# Side-chain requirements of a nanobody interface with ribosomal protein bL9

A shallow, partly nonpolar site poses a difficult chemical problem: a binder must shield the hydrophobic surface from water without stranding the polar groups around it. The target here was large ribosomal subunit protein bL9 from the Parcubacteria group. Its site combined a helical face of alanine, methionine and phenylalanine, bordered by charged residues, with a nearby helix end and loop.

Target sequence: MQVILRKQVEKLGHAGDVKDVSSGYFRNFLFPRGLAHLATAAGLEQAKRMQRDAAYQHAKDQEAFAMFLEALQKEQIVILRKATDEGHLFGSVTEADIVSALAGKGHNLDEKHIHLEAHIKELGTYPVTVIFDDMVTGIISITVERDQSPSQK

Starting nanobody (VHH): QVQLQESGGGLVQAGGSLRLSCAASGNLFRLFPYGWYRQAPGKEREFVASITFNGSANYADSVKGRFTISRDNAKNTVYLQMNSLKPEDTAVYYCAVLPRPGSRSAGDARYWGQGTQVTVSS

A model of the two together, with the target as the first chain:
Amino acid sequence: MQVILRKQVEKLGHAGDVKDVSSGYFRNFLFPRGLAHLATAAGLEQAKRMQRDAAYQHAKDQEAFAMFLEALQKEQIVILRKATDEGHLFGSVTEADIVSALAGKGHNLDEKHIHLEAHIKELGTYPVTVIFDDMVTGIISITVERDQSPSQK
Amino acid sequence: QVQLQESGGGLVQAGGSLRLSCAASGNLFRLFPYGWYRQAPGKEREFVASITFNGSANYADSVKGRFTISRDNAKNTVYLQMNSLKPEDTAVYYCAVLPRPGSRSAGDARYWGQGTQVTVSS
Repeated sequence: MQVILRKQVEKLGHAGDVKDVSSGYFRNFLFPRGLAHLATAAGLEQAKRMQRDAAYQHAKDQEAFAMFLEALQKEQIVILRKATDEGHLFGSVTEADIVSALAGKGHNLDEKHIHLEAHIKELGTYPVTVIFDDMVTGIISITVERDQSPSQK
Repeated sequence: QVQLQESGGGLVQAGGSLRLSCAASGNLFRLFPYGWYRQAPGKEREFVASITFNGSANYADSVKGRFTISRDNAKNTVYLQMNSLKPEDTAVYYCAVLPRPGSRSAGDARYWGQGTQVTVSS
């Protein structure tokens, strides 16, 4: 039977999706929890419009994020850290540290879009992967330099 | 594509005030700096003010102390409060998305609104 999802349902879909499910699954799980309702002819037309609108909006978001990512790729992002004589950081540079550095430059990148395989533990210049989705991804350059400023006392 | 809609323009006497609004559509408003530009007849578009997502503002020298740019991230709206208006402020005012903080050139702007007319009479 065809149903329209009212909310995101794990392993089934998102709000507005039209899914084919067993009548038992609908009656005993989806409907009593307010997660779906029967797909009427009018409801199916509305669901198709919602899906087109969501796809259009996502494409606009992809375009905007691609422009944002292009701007980040032209930046010189420098993070100052204390390090040993050998260039080992006292701690590490994490995704949150990169977010903070970008915010100091006026860029609002959400931590969820930053993909580090490992936290940065040495001075140097590192390629950092930024992912919006499967279609919009890129690499920004992060440089970790020795903090030579005197400690504020 | 980001769409911008300016409002709040009009006719005002010298010394008066106006508040311009720029409504932005889209889910990614908070990613970008925004700017106000103006264009008087026969002149090129010139920078007026810009603001980053976290509220850092820059102003053209000709408007410092008279104009204040602000933004409301919850409403996806950028404002330009214009006080102590002069006839020289007469122009079409445009809102624009900027690619990075600190952009001032009109050639750096990516998306433009339709513009709103501000006319300051003597």

All structures and effects on binding were computed with a model, and none was measured. Residues were numbered sequentially along each chain, not by an antibody scheme. Every swap was in the nanobody, and each step was compared with the template, the best design up to that point.

## CDR1 and the helical face

The first step, Asn27→Trp + Arg100→Asn, scored level with the template and was not kept. In CDR1, Asn27 had rested against target Gln57 and Asp61 and hydrogen-bonded to the latter. In CDR3, Arg100 had only grazed target Ala71, Glu75 and His107. Neither replacement held a steady contact, although binder Pro99 now met target Met67, which may have offset the losses.

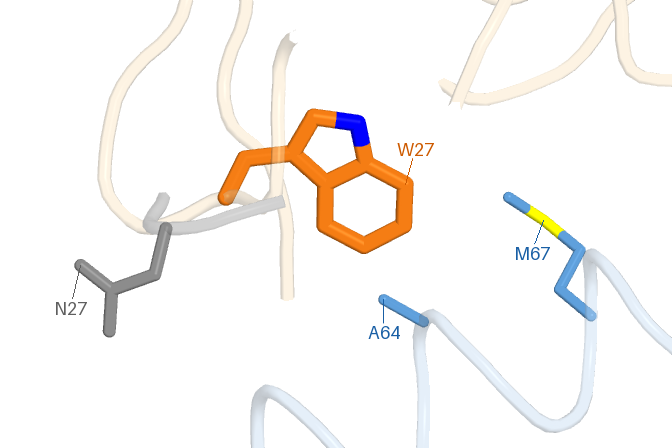
Asn27→Trp near target Ala64 and Met67, with the old binder laid onto the new pose (old side chain gray, new orange, target residues blue). The close-ups each come from a single predicted structure, whose polar contacts are dashed; only those that persist from model to model count as bonds in the text.

Leu31→Ile also made no appreciable difference, so leucine stayed. Both isomers packed against target Phe65 and Phe68, suggesting that this aromatic patch accepted either branching pattern.

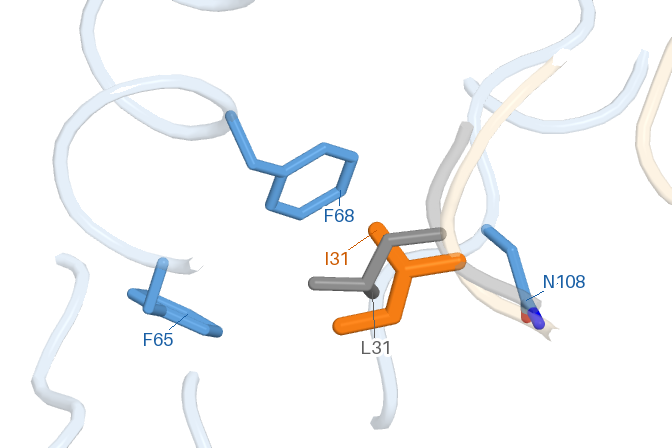
Leu31→Ile with target Phe65, Phe68 and Asn108.

## The aromatic contacts of CDR2 and CDR1

Phe53→Ile scored far below the template. The CDR2 phenylalanine had lain across target Ala103, Gly106, His107 and Asn108, where a helix gave way to a loop. With isoleucine, the complex could not be modelled reliably. Glycine leaves its backbone exposed, and a flat ring probably covered this surface better than a branched chain could.

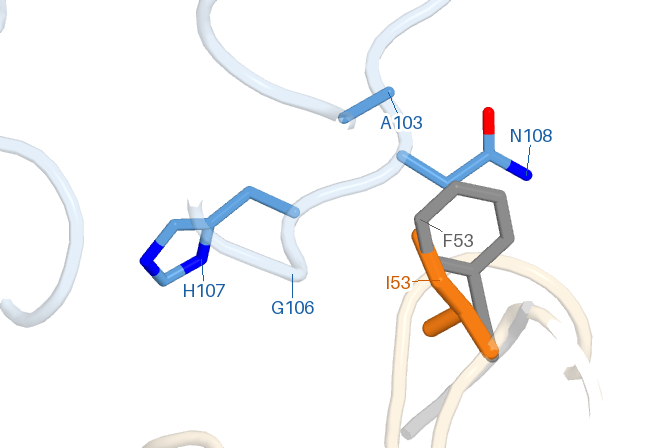
Phe53→Ile with target Ala103, Gly106, His107 and Asn108.

Phe53→Asn + Pro101→Lys likewise fell far below the template, with no dependable binding geometry. The pair removed both the ring and a CDR3 proline that had packed on target Gly106 and His107. Polar replacements were plausibly poor cover for this loop, but their separate effects were not resolved.

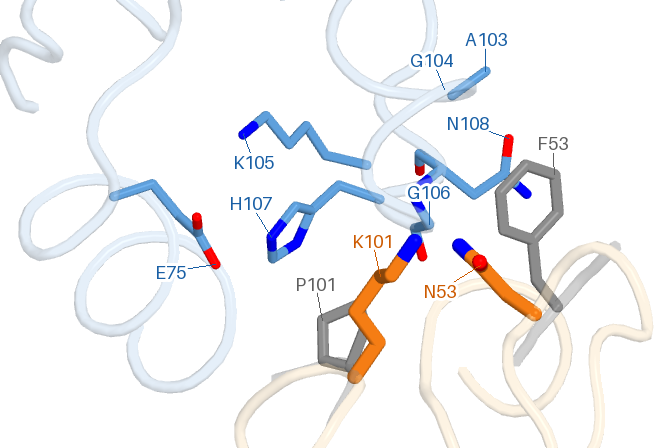
Phe53→Asn + Pro101→Lys laid onto the earlier pose, with target Glu75 and Ala103 through Asn108.

With Phe32→Ile, the design dropped far beneath the template. This CDR1 ring had sat against target Ala64, Met67 and Phe68, the nonpolar center of the helical face, and without it the nanobody's placement became uncertain. Phenylalanine can pack closely with both methionine sulfur and another ring, which a smaller aliphatic group presumably could not reproduce.

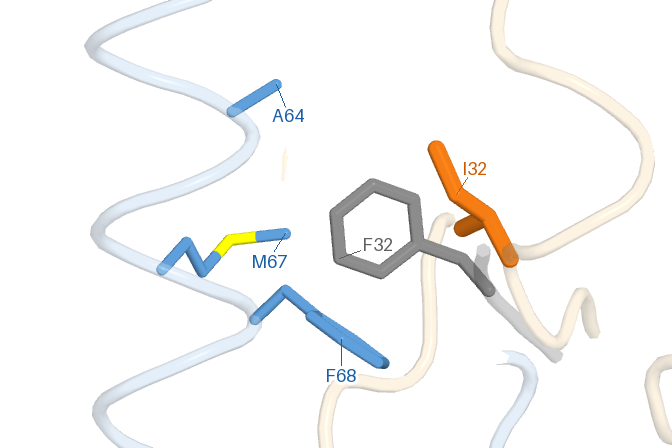
Phe32→Ile laid onto the earlier pose, with target Ala64, Met67 and Phe68.

## Charged positions beside the interface

Arg30→Ser scored above the template and was carried forward. A backbone hydrogen bond linked this CDR1 position to target Asn108 before and after the swap, so that contact did not require arginine. Elsewhere, framework Gln1 gained a backbone hydrogen bond with target Lys60, and binder Pro99 packed on target Met67. Shedding a long, charged side chain may have let the nanobody settle more closely.

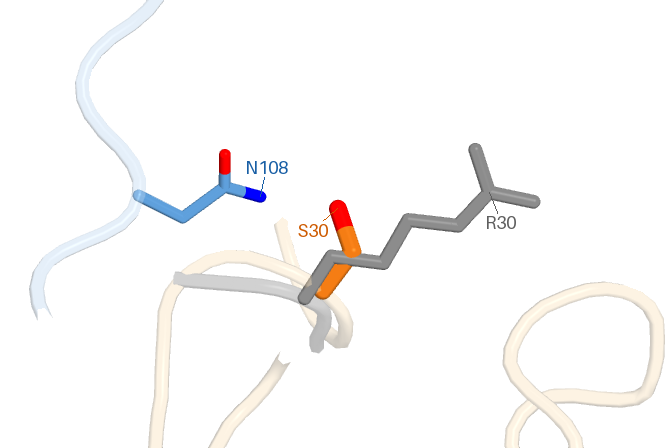
Arg30→Ser with target Asn108.

Arg100→Ser came out even with the new template and was set aside. The arginine had lain near the like charge of target Lys74, whereas serine merely brushed target Ala71. Any repulsion that was relieved seemed to matter little at this exposed edge.

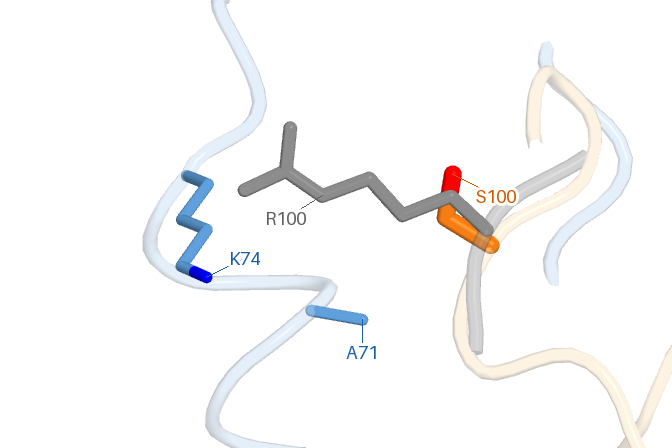
Arg100→Ser with target Ala71 and Lys74.

## The nonpolar positions of CDR1 and CDR2

Phe32→Leu scored far below the template. Leucine preserved the hydrophobic character that had faced target Ala64, Met67 and Phe68, yet no credible complex emerged. Together with the isoleucine result, this pointed to a need for the ring's size or flatness.

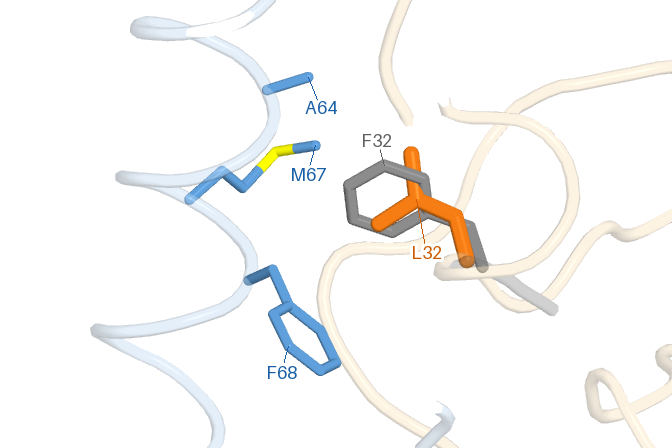
Phe32→Leu with target Ala64, Met67 and Phe68.

Leu28→Ile + Phe32→Glu also landed far below the template and left the binding geometry undefined. Binder Leu28 had packed on target Asp61, Ala64 and Phe65, beside the patch under the Phe32 ring. Burying a carboxylate in that patch would be costly and could have explained the whole drop, so little was learned about Ile28.

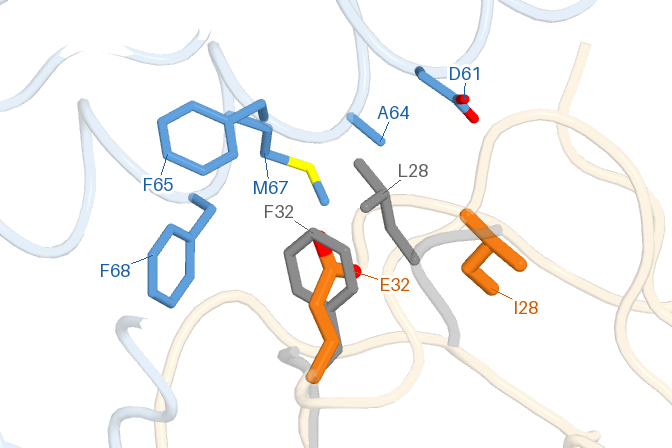
Leu28→Ile + Phe32→Glu laid onto the earlier pose, with target Asp61, Ala64, Phe65, Met67 and Phe68.

For Leu28→Met + Phe53→Met, the result was again far below the template, without a trustworthy pose. Flexible chains had replaced both the leucine on the target helix and the ring on the target loop. Loss of the ring fitted the earlier results at position 53, but neither methionine was tested alone.

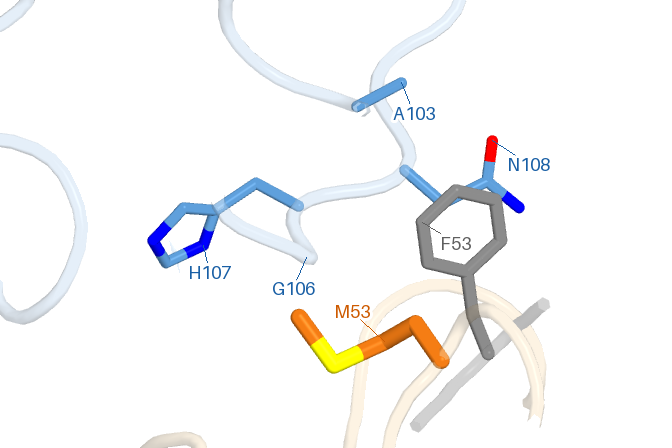
Phe53→Met with target Ala103, Gly106, His107 and Asn108.

## CDR3 and its neighbors

Tyr111→Phe scored far below the template. The CDR3 tyrosine had packed on target Met67, and removing just its hydroxyl left no reliably placed complex. That hydroxyl had shown no hydrogen bond to the target, so the contacts did not explain the drop.

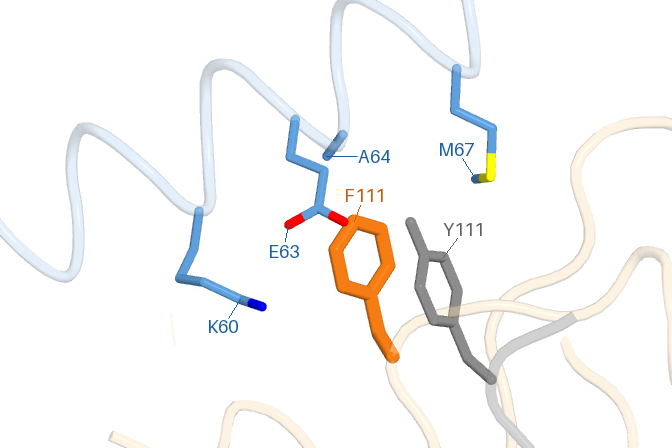
Tyr111→Phe with target Lys60, Glu63, Ala64 and Met67.

Leu31→Ile + Tyr111→Asp rose above the template and replaced it. Ile31 kept the contact with target Phe68 but not Phe65, and Asp111 only skimmed target Met67. Binder Gln1 now held target Lys60 through a backbone-to-backbone bond and a further hydrogen bond, while binder Asn27 added a backbone hydrogen bond with target Asp61. Ile31 alone had been neutral on an earlier template, hinting at a role for Asp111, but the gain could be assigned only to the pair.

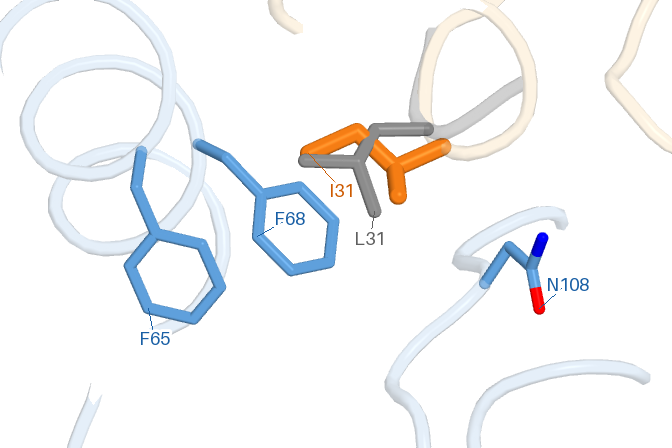
Leu31→Ile with target Phe65, Phe68 and Asn108.

Gly102→Tyr scored above that template and was adopted in turn. The CDR3 glycine had made no steady contact, whereas tyrosine packed on target Gly106. Its ring probably extended the cover that binder Phe53 and Pro101 already gave the exposed loop backbone.

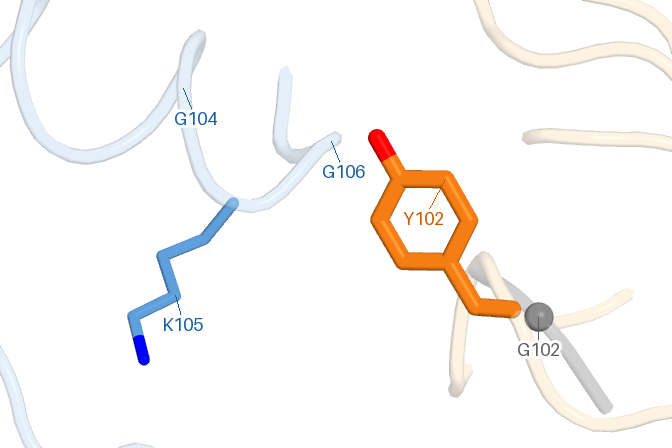
Gly102→Tyr with target Gly104, Lys105 and Gly106.

## The loop-facing surface and the Met67 patch

Thr52→Leu left the design on a par with the template and was not retained. Neither side chain at this CDR2 position steadily reached the target, so the added hydrophobic bulk apparently had nothing to cover. Binder Tyr102 picked up a contact with target Lys105, without evident benefit.

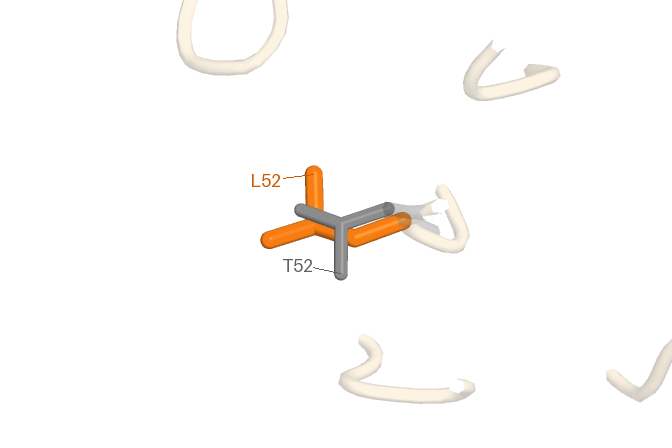
Thr52→Leu, with no target residue close enough to be drawn.

Phe32→Ile, applied to the current template, scored far below it. The ring's packing on target Ala64, Met67 and Phe68 once more gave way to an uncertain pose. The gains accumulated elsewhere had evidently not made it dispensable.

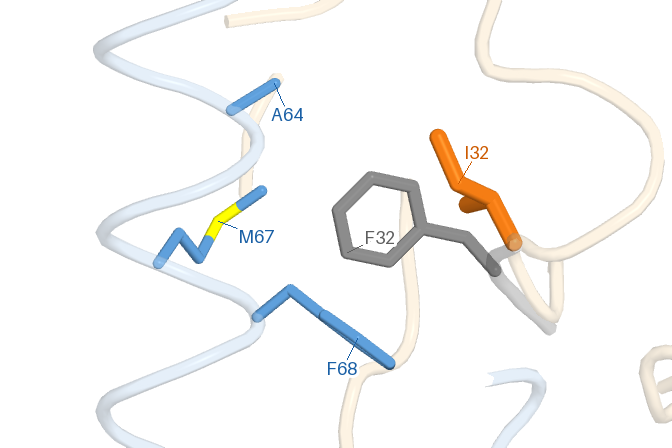
Phe32→Ile on the later template, laid onto the earlier pose, with target Ala64, Met67 and Phe68.

Phe53→Pro ended far below the template as well. A pose was retained, but proline touched only target Asn108, giving up Ala103, Gly106 and His107, and binder Pro99 left target Met67. A new salt bridge from binder Arg110 to target Glu70 and a backbone hydrogen bond between binder Gln1 and target Glu63 did not compensate. The compact proline was presumably unable to span the loop.

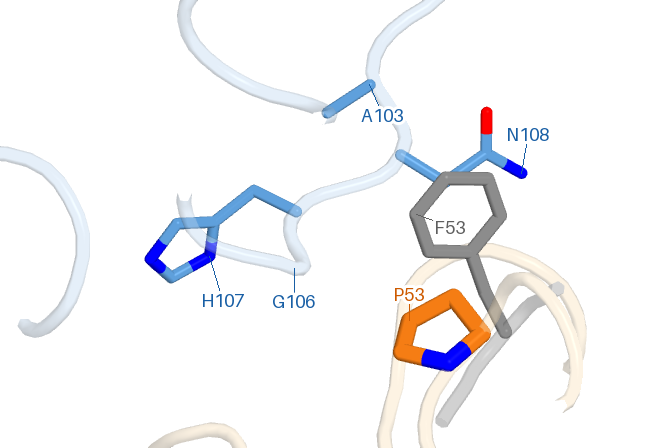
Phe53→Pro with target Ala103, Gly106, His107 and Asn108.

Pro99→Leu + Asp111→Tyr scored far below the template. Leucine packed on target Met67 as proline had, and the restored tyrosine packed there more fully than aspartate, so lost contact did not account for the result. Removing proline may have loosened CDR3, or the larger side chains may have crowded each other, but the swaps were not separated.

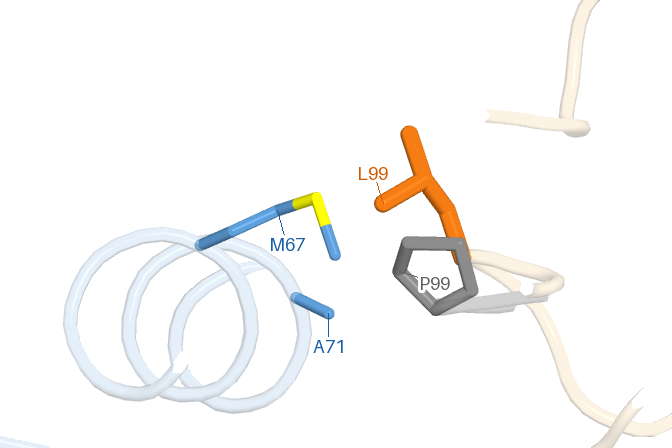
Pro99→Leu with target Met67 and Ala71.

## The complete interface

The best design carried Arg30→Ser + Leu31→Ile + Gly102→Tyr + Tyr111→Asp. It scored far above the starting nanobody, and its interface was predicted with confidence.

Final nanobody: QVQLQESGGGLVQAGGSLRLSCAASGNLFSIFPYGWYRQAPGKEREFVASITFNGSANYADSVKGRFTISRDNAKNTVYLQMNSLKPEDTAVYYCAVLPRPYSRSAGDARDWGQGTQVTVSS

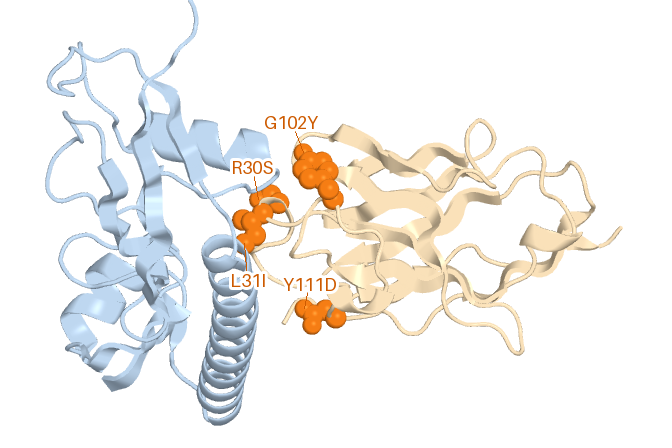
The final complex, with the target pale blue, the binder pale orange and side chains that differ from the start shown as orange spheres.

The predictions favored phenylalanine at two binder positions: 32, against target Ala64, Met67 and Phe68, and 53, across target Ala103 and Gly106 through Asn108. Binder Pro101 and Tyr102 extended the cover of the target loop, with tyrosine preferred to glycine at 102. On the helical face, binder Leu28 and either leucine or isoleucine at 31 supplied nonpolar packing, while Val97, Pro99 and Arg110 surrounded target Met67. Leu28, Pro99 and Pro101 were changed only in pairs, so their individual importance remained uncertain.

At the rim, the predictions favored small serine over arginine at binder position 30, and aspartate at 111 in combination with Ile31. Binder Gln1 and Asn27 hydrogen-bonded to target Lys60 and Asp61, although Asn27 appeared replaceable early on. The swaps tried at 52 and 100 offered little. The changes to avoid, by these predictions, were replacing either central ring with an aliphatic or polar side chain, phenylalanine at 111, and leucine at 99 together with tyrosine at 111.